# Fitting a minibinder to a methionine-rich surface

Methionine is the signature residue of this site on Rcas_2292, a nucleoid-associated protein from Roseiflexus castenholzii. Its flexible, nonpolar side chain recurs along the target's first helix and again in the loop near the end of the chain.

Target sequence: MNPRQLEQMARQMQKEMMRIQEELANATVEGTAGSYITVTMNGHREIKSIKIAPEVVDPDDIETLQDLIVAAITDASKKAQELAEQRLGPLAGGMKLPGF

The binder is a helical miniprotein of 92 residues.

Starting sequence: PLEDFEDQLKIVKEEDDPAEIARRFREKYGKEGDRALFLFSYQLANGYLGALAIENEDDPEKREKYRKKYGEFKERKEELEKAIKKFVEVLQ

Predicted complex (target, then binder):
């Protein structure tokens, strides 16, 4: 492969990876803790919003609220990871990687 | 864990078989193996293109900016070329 072809391939790799990064930034998932907490997260695991049901907000029991928020974020993070794996799967398949 | 470029480059340099490269990434990183391979590919492309930018830029101010960002990769250009050639074969 000559230097011009190699540079072209590197630019194509970079372009595809940038496109995938943008797609993950724009795609979202929702994690939940029962009906009380909903966390919206993108494919890069960036939190976009949190919704908290008023009935779980109790000044005398902050620990329950904190535990529910952690659970919802954990669920969202798992789903965000799954979203990213689904998007990366076609690249691994194009690389002929087993189990992708 | 996903950003260990030197160890990842070592795996790519040691293996001639693309399937074995992928297997070692999964072995090393578990569920994160495919993401690690993706990130490595991006870093590899950026490093090589950065090395070329230093060599090909005529504007001294821009060239110095590229050197600050990619100087490390310029010193390793041949190593990066070999790795990119292996990845091109994997991607096809």

Every structure here is computed, so read each effect on binding as a prediction rather than a measurement. Each step makes one or two replacements in the parent sequence, meaning the best design so far, and only an improvement is carried forward.

## Step 1. S41L/L91W

For S41L/L91W, the prediction is an improvement on the parent sequence. Binder Ser41, in helix 3, only grazes target Met13 and Met17, whereas leucine rests against both. Binder Leu91 touches target Met95; tryptophan keeps that contact, hydrogen-bonds to the Met95 backbone and reaches target Lys96 and Leu97. The added nonpolar surface plausibly suits the methionines, though this step cannot divide the credit. Both replacements are carried forward.

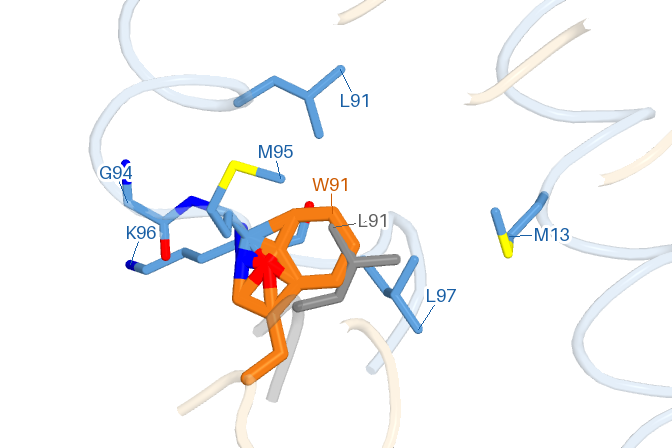
L91W near target Met95, Lys96 and Leu97, with the old side chain gray, the new one orange and target residues blue. Each close-up shows one of several predicted models, with close polar atoms joined by dashes; a bond that most other predictions lack is treated as absent in the text.

## Step 2. L41A

Predicted affinity for the L41A variant stays about the same. Alanine gives up most of the contact with target Met13 and Met17, while binder Trp91 picks up Met17. The tryptophan may be compensating, and a large side chain at binder position 41 appears dispensable here. The parent sequence keeps Leu41.

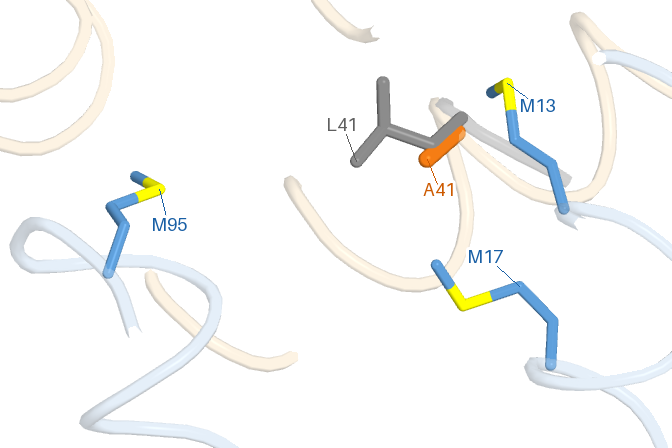
L41A beside target Met13, Met17 and Met95.

## Step 3. V88P

In the computational screen, V88P is predicted to weaken binding. Binder Val88, in helix 4, lies against target Met1 and Met9, but proline only brushes Met9. Binder Trp91 also trades target Leu97 for Gln12. Proline lacks the backbone NH that a helix uses for hydrogen bonding, so local distortion may add to the lost packing. Val88 stays.

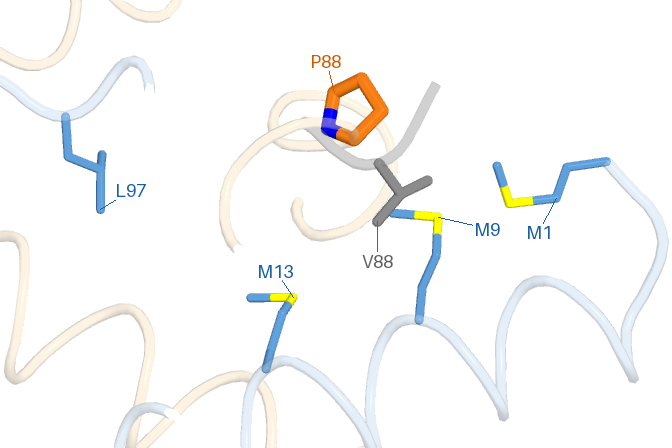
V88P with target Met1, Met9, Met13 and Leu97.

## Step 4. P18L/F38K

The sequence containing P18L/F38K is predicted to bind far more loosely. In the parent sequence, binder Pro18 in helix 2 touches target Met95, and binder Phe38 in helix 3 sits among target Met17, Ile20, Gln21 and Leu88. The variant cannot be placed reliably, so its contacts are unknown. Putting a charge into that largely nonpolar patch is a likely cause, although P18L may contribute. Neither is kept.

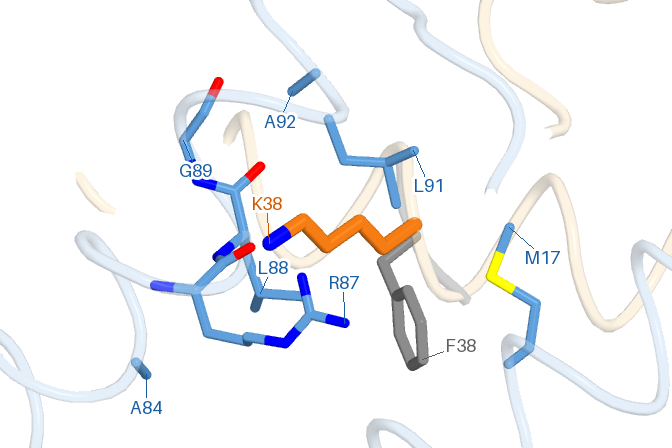
F38K, with the variant laid onto the parent's pose, near target Met17, Leu88 and Leu91.

## Step 5. N46Q/W91Y

Relative to the parent sequence, N46Q/W91Y weakens the modelled association. Binder Asn46, in helix 3, hydrogen-bonds to target Gln14; glutamine, one carbon longer, loses that bond. Binder Tyr91 gives up the tryptophan's contacts with target Met95, Lys96 and Leu97 and only skims target Phe100. Either loss could matter, and both replacements are dropped.

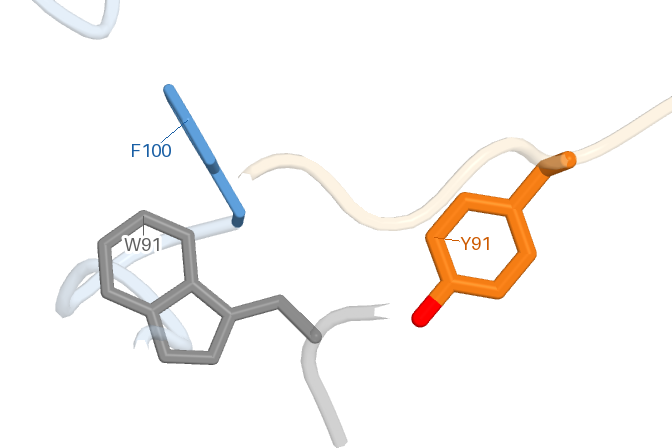
W91Y near target Phe100, with the old binder laid onto the new pose.

## Step 6. V88L/W91F

With V88L/W91F, predicted affinity is roughly retained. Binder Leu88 covers target Met1 and Met9 as valine does. Binder Phe91 leaves the target's loop for its first helix, meeting Met13 and Met17 and making a backbone hydrogen bond to Gln12, while binder Leu41 loses Met17. One methionine patch seems to substitute for another. The parent sequence is unchanged.

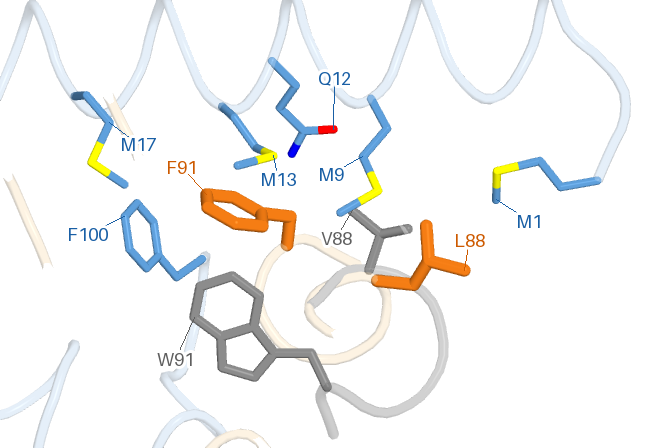
W91F and V88L near target Met1, Met9, Met13 and Met17, with the old binder laid onto the new pose.

## Step 7. L41K/L52I

For L41K/L52I, the prediction is essentially no change from the parent sequence. Binder Lys41 still lies against target Met13 and Met17 and adds a hydrogen bond to the backbone of target Leu91. Its long hydrocarbon stem probably stands in for leucine while its charged tip finds a polar partner. Binder Ile52, like leucine, touches target Glu7. Neither replacement is carried forward.

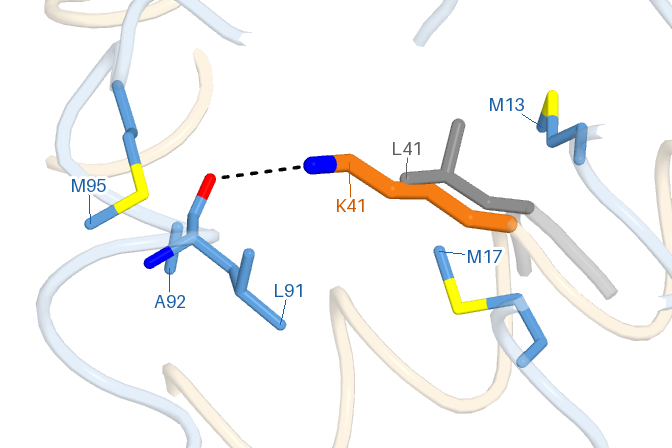
L41K among target Met13, Met17 and Leu91.

## Step 8. Y42F/W91Y

Predicted affinity for the Y42F/W91Y variant holds about level. Without its hydroxyl, binder residue 42 in helix 3 loses target Gln14 but keeps Met17, Met18 and Gln21, suggesting that the ring does most of the work. Binder Tyr91 now rests on target Met95 and Phe100. Its acceptability here casts suspicion on N46Q in step 5, although the tyrosine sits differently in the two models. The parent sequence stands.

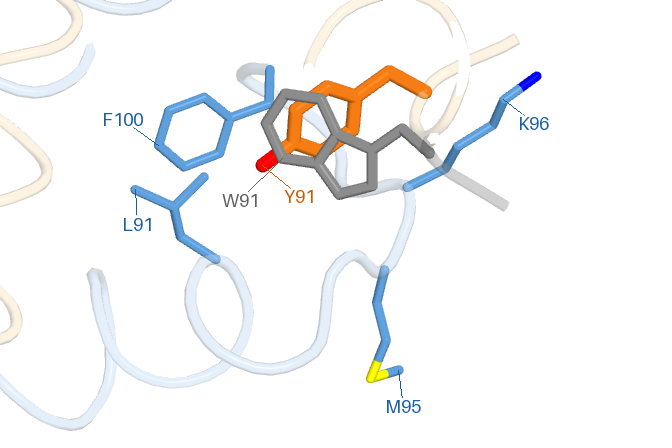
W91Y near target Met95 and Phe100, with the old binder laid onto the new pose.

## Step 9. R26A/L37V

The screen predicts that R26A/L37V greatly weakens binding. Binder Leu37, in helix 3, reaches target Met95, whereas the shorter valine merely grazes target Leu91. Binder position 26, in helix 2, has no consistent target contact as either arginine or alanine. Lost packing and valine's lower helix preference may contribute, but the contacts do not fully explain so large a drop. Both are discarded.

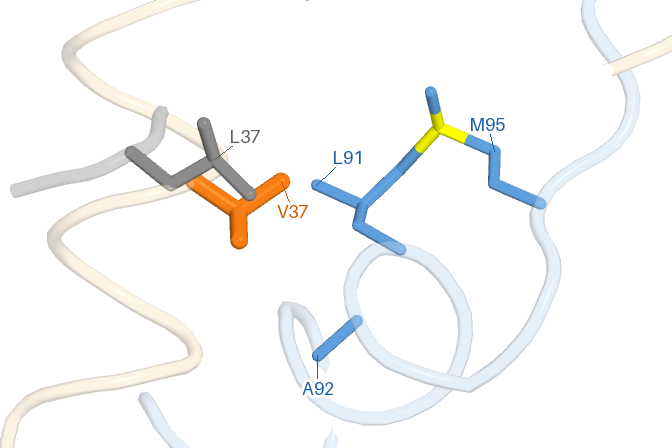
L37V beside target Leu91, Ala92 and Met95.

## Step 10. I84L/K85R

The sequence containing I84L/K85R is predicted to bind more tightly. Both positions, in binder helix 4, keep their contact with target Leu6. Leu84 also reaches target Met13, and Arg85 hydrogen-bonds to the backbone of target Met1. Leucine's different branching and arginine's longer reach may each help.

The whole binder also shifts. Its Arg23 and Arg26 meet target Phe100, its Leu41 trades target Met13 for Met95, and its Ala45 loses target Met13 and Gln14. The gain therefore cannot be assigned to one contact. Both replacements join the parent sequence.

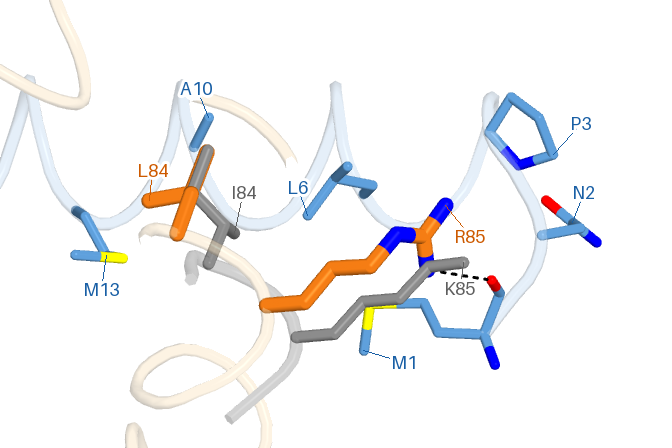
I84L and K85R with target Met1, Leu6 and Met13.

## Step 11. D34N/L37D

Relative to the parent sequence, D34N/L37D sharply weakens the modelled association. Binder Asp34, in helix 3, sits near the like charge of target Glu85, and neutral asparagine hydrogen-bonds to that residue instead, which looks favorable locally. However, binder Asp37 lacks even leucine's light contact with target Pro90, and the pose shifts, separating binder Arg23 and Arg26 from target Phe100. A carboxylate near the target's largely nonpolar loop may be the problem, though it is not tested alone. Neither is kept.

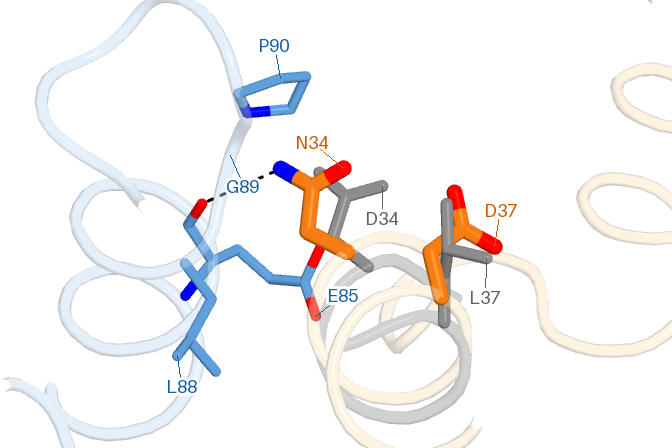
D34N and L37D with target Glu85, Leu88, Gly89 and Pro90.

## Step 12. R26L/L37F

With R26L/L37F, computed affinity remains near that of the parent sequence. Binder residue 26 exchanges target Phe100 for Ala92. Binder Phe37 settles against target Leu91 and Met95, where leucine only brushes Pro90. Together with steps 9 and 11, this suggests that position 37 prefers a sizeable nonpolar side chain, though each test includes a second replacement. The parent sequence is retained.

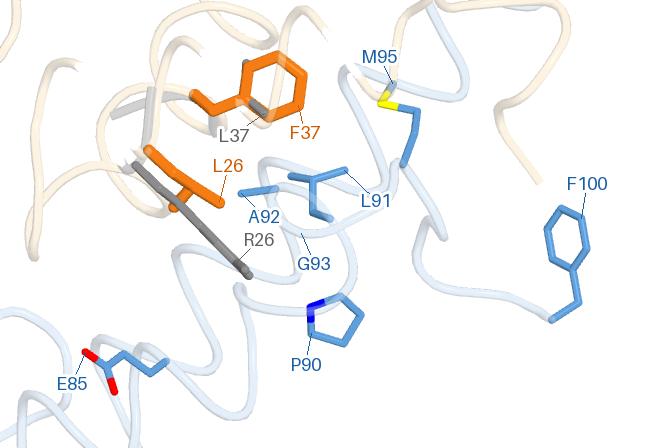
L37F and R26L near target Leu91, Ala92, Met95 and Phe100.

## Step 13. F38S

For F38S, the prediction is a large regression from the parent sequence. Binder Ser38 touches target Leu88 and Leu91 and hydrogen-bonds to the Leu88 backbone, but the ring's contacts with target Met17, Ile20 and Gln21 vanish. Binder Arg35 also loses its bond to the backbone of target Gly43. This replacement isolates position 38, where a new hydrogen bond apparently cannot repay the loss of aromatic packing. Phe38 stays.

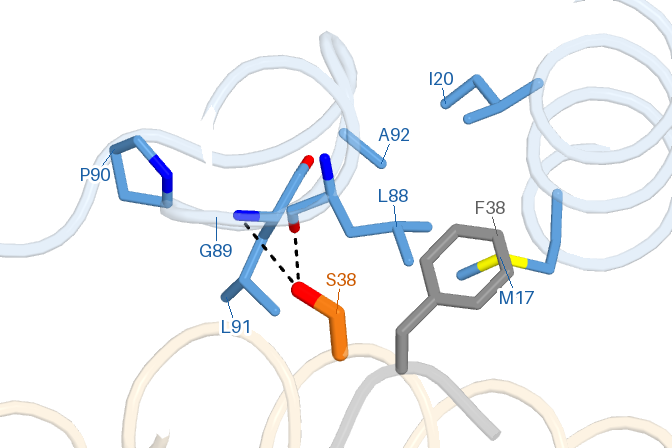
F38S among target Met17, Ile20, Leu88 and Leu91.

## Step 14. P18A/L41D

Predicted affinity for the P18A/L41D variant falls steeply. In the parent sequence, binder Leu41 lies against target Met17 and Met95, while binder Pro18 hardly reaches target Leu97. The variant yields no trustworthy arrangement to inspect. Position 41 accepts alanine and lysine in earlier steps, but aspartate holds its charge on a short stem and may be unable to keep it clear of the methionines. Losing Pro18, as in step 4, could also be responsible. Both are dropped.

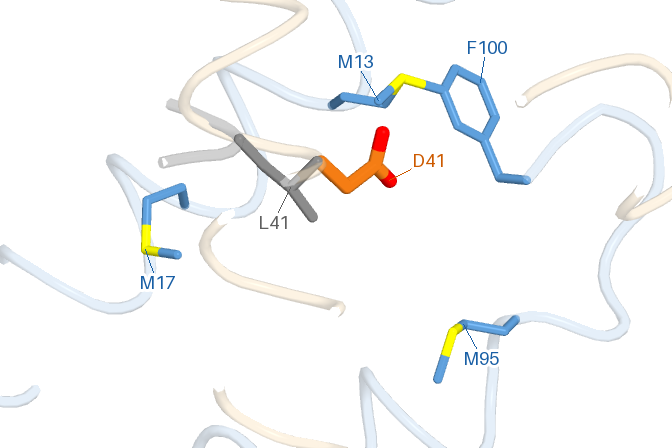
L41D with target Met13, Met17, Met95 and Phe100.

## Step 15. E32M

In the screen, E32M is predicted to weaken binding greatly. Binder Glu32, in helix 3, forms a salt bridge with target Arg45; methionine loses it and only skims target Gln81. Because binder Arg35 also lies near that target arginine in the parent sequence, the glutamate may both attract the target and offset a repulsion. Glu32 stays.

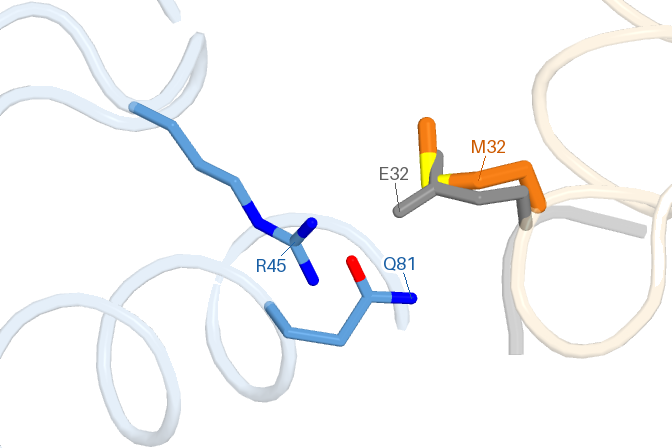
E32M beside target Arg45 and Gln81.

## Step 16. A45V

The sequence containing A45V is expected to bind more tightly. Binder Ala45, in helix 3, scarcely reaches target Ala10. Valine's extra methyl groups bring it against target Ala10, Met13 and Gln14, restoring contacts lost in step 10. Filling this gap seems to outweigh the loss of contact between binder Leu41 and target Met17. A45V is carried forward.

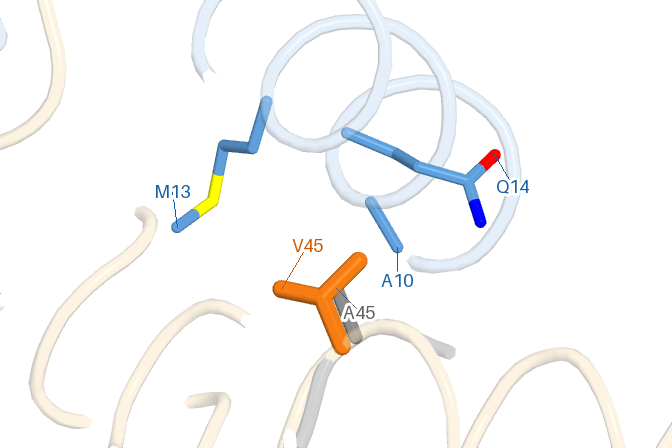
A45V with target Ala10, Met13 and Gln14.

## Step 17. F38W

Relative to the parent sequence, F38W weakens the predicted association. Binder Trp38 meets target Met17, Ile20, Gln21 and Leu88 just as phenylalanine does, so the contacts alone do not explain the result. The larger ring may fit the same space less comfortably. Phe38 is retained.

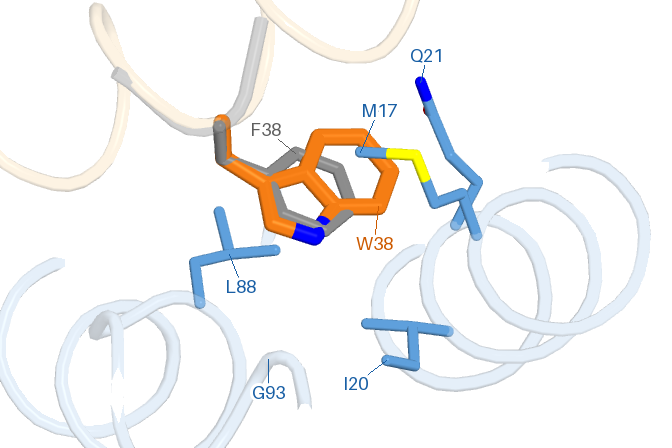
F38W among target Met17, Ile20, Gln21 and Leu88.

## Step 18. L37V/F38D

With L37V/F38D, predicted affinity is greatly diminished. Binder Val37 loses leucine's light contacts with target Pro90 and Met95. Binder Asp38 touches target Leu88 and Leu91 but abandons Met17, Ile20 and Gln21. A small charged group probably suits this patch poorly, although L37V, also present in step 9, may share the blame. Neither is kept.

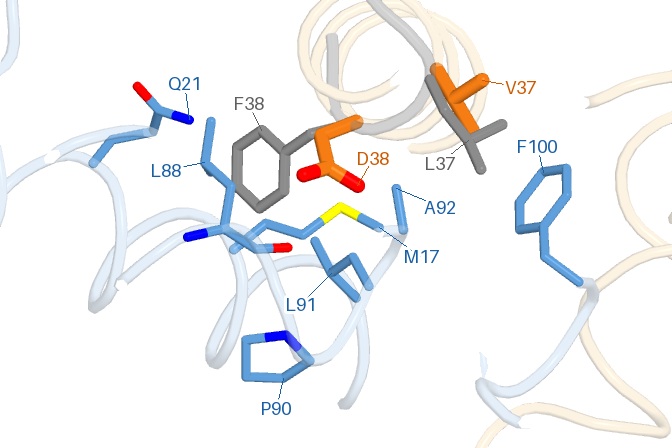
F38D and L37V near target Met17, Gln21, Leu88 and Leu91.

## The resulting design

The best design is the parent sequence from step 16, carrying S41L/A45V/I84L/K85R/L91W. It is predicted to bind far better than the start, and its interface is modelled with confidence.

Final sequence: PLEDFEDQLKIVKEEDDPAEIARRFREKYGKEGDRALFLFLYQLVNGYLGALAIENEDDPEKREKYRKKYGEFKERKEELEKALRKFVEVWQ

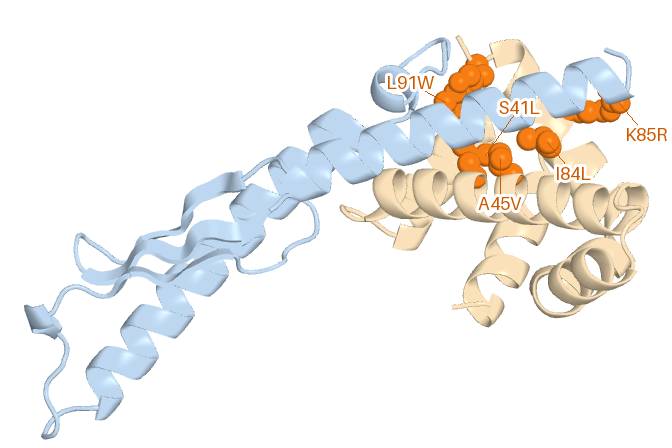
The final complex, with the target pale blue, the binder pale orange and side chains that differ from the start as orange spheres.

## What this target wants from a binder

The predictions favor a nonpolar face on binder helix 3, anchored by Phe38 among target Met17, Ile20, Gln21 and Leu88. They also favor a glutamate at binder position 32 to pair with target Arg45, and valine over alanine at binder position 45. Paired replacements suggest, less firmly, leucine or phenylalanine at 37, an aromatic ring at 42, and asparagine at 46 to bond with target Gln14.

On binder helix 4, Leu84 and Arg85 are favored as a pair around target Leu6, with valine or leucine at 88 covering target Met1 and Met9. Binder position 91 can accommodate several aromatic rings; in the final model, its tryptophan lies among target Met13, Met17 and Met95 and hydrogen-bonds to target Glu16.

The predictions argue against shrinking, charging or enlarging binder Phe38, removing the charge at 32, or putting proline at 88. Aspartate at 37 or 41, valine at 37 and replacement of Pro18 also warrant caution, although each is tested only alongside another change.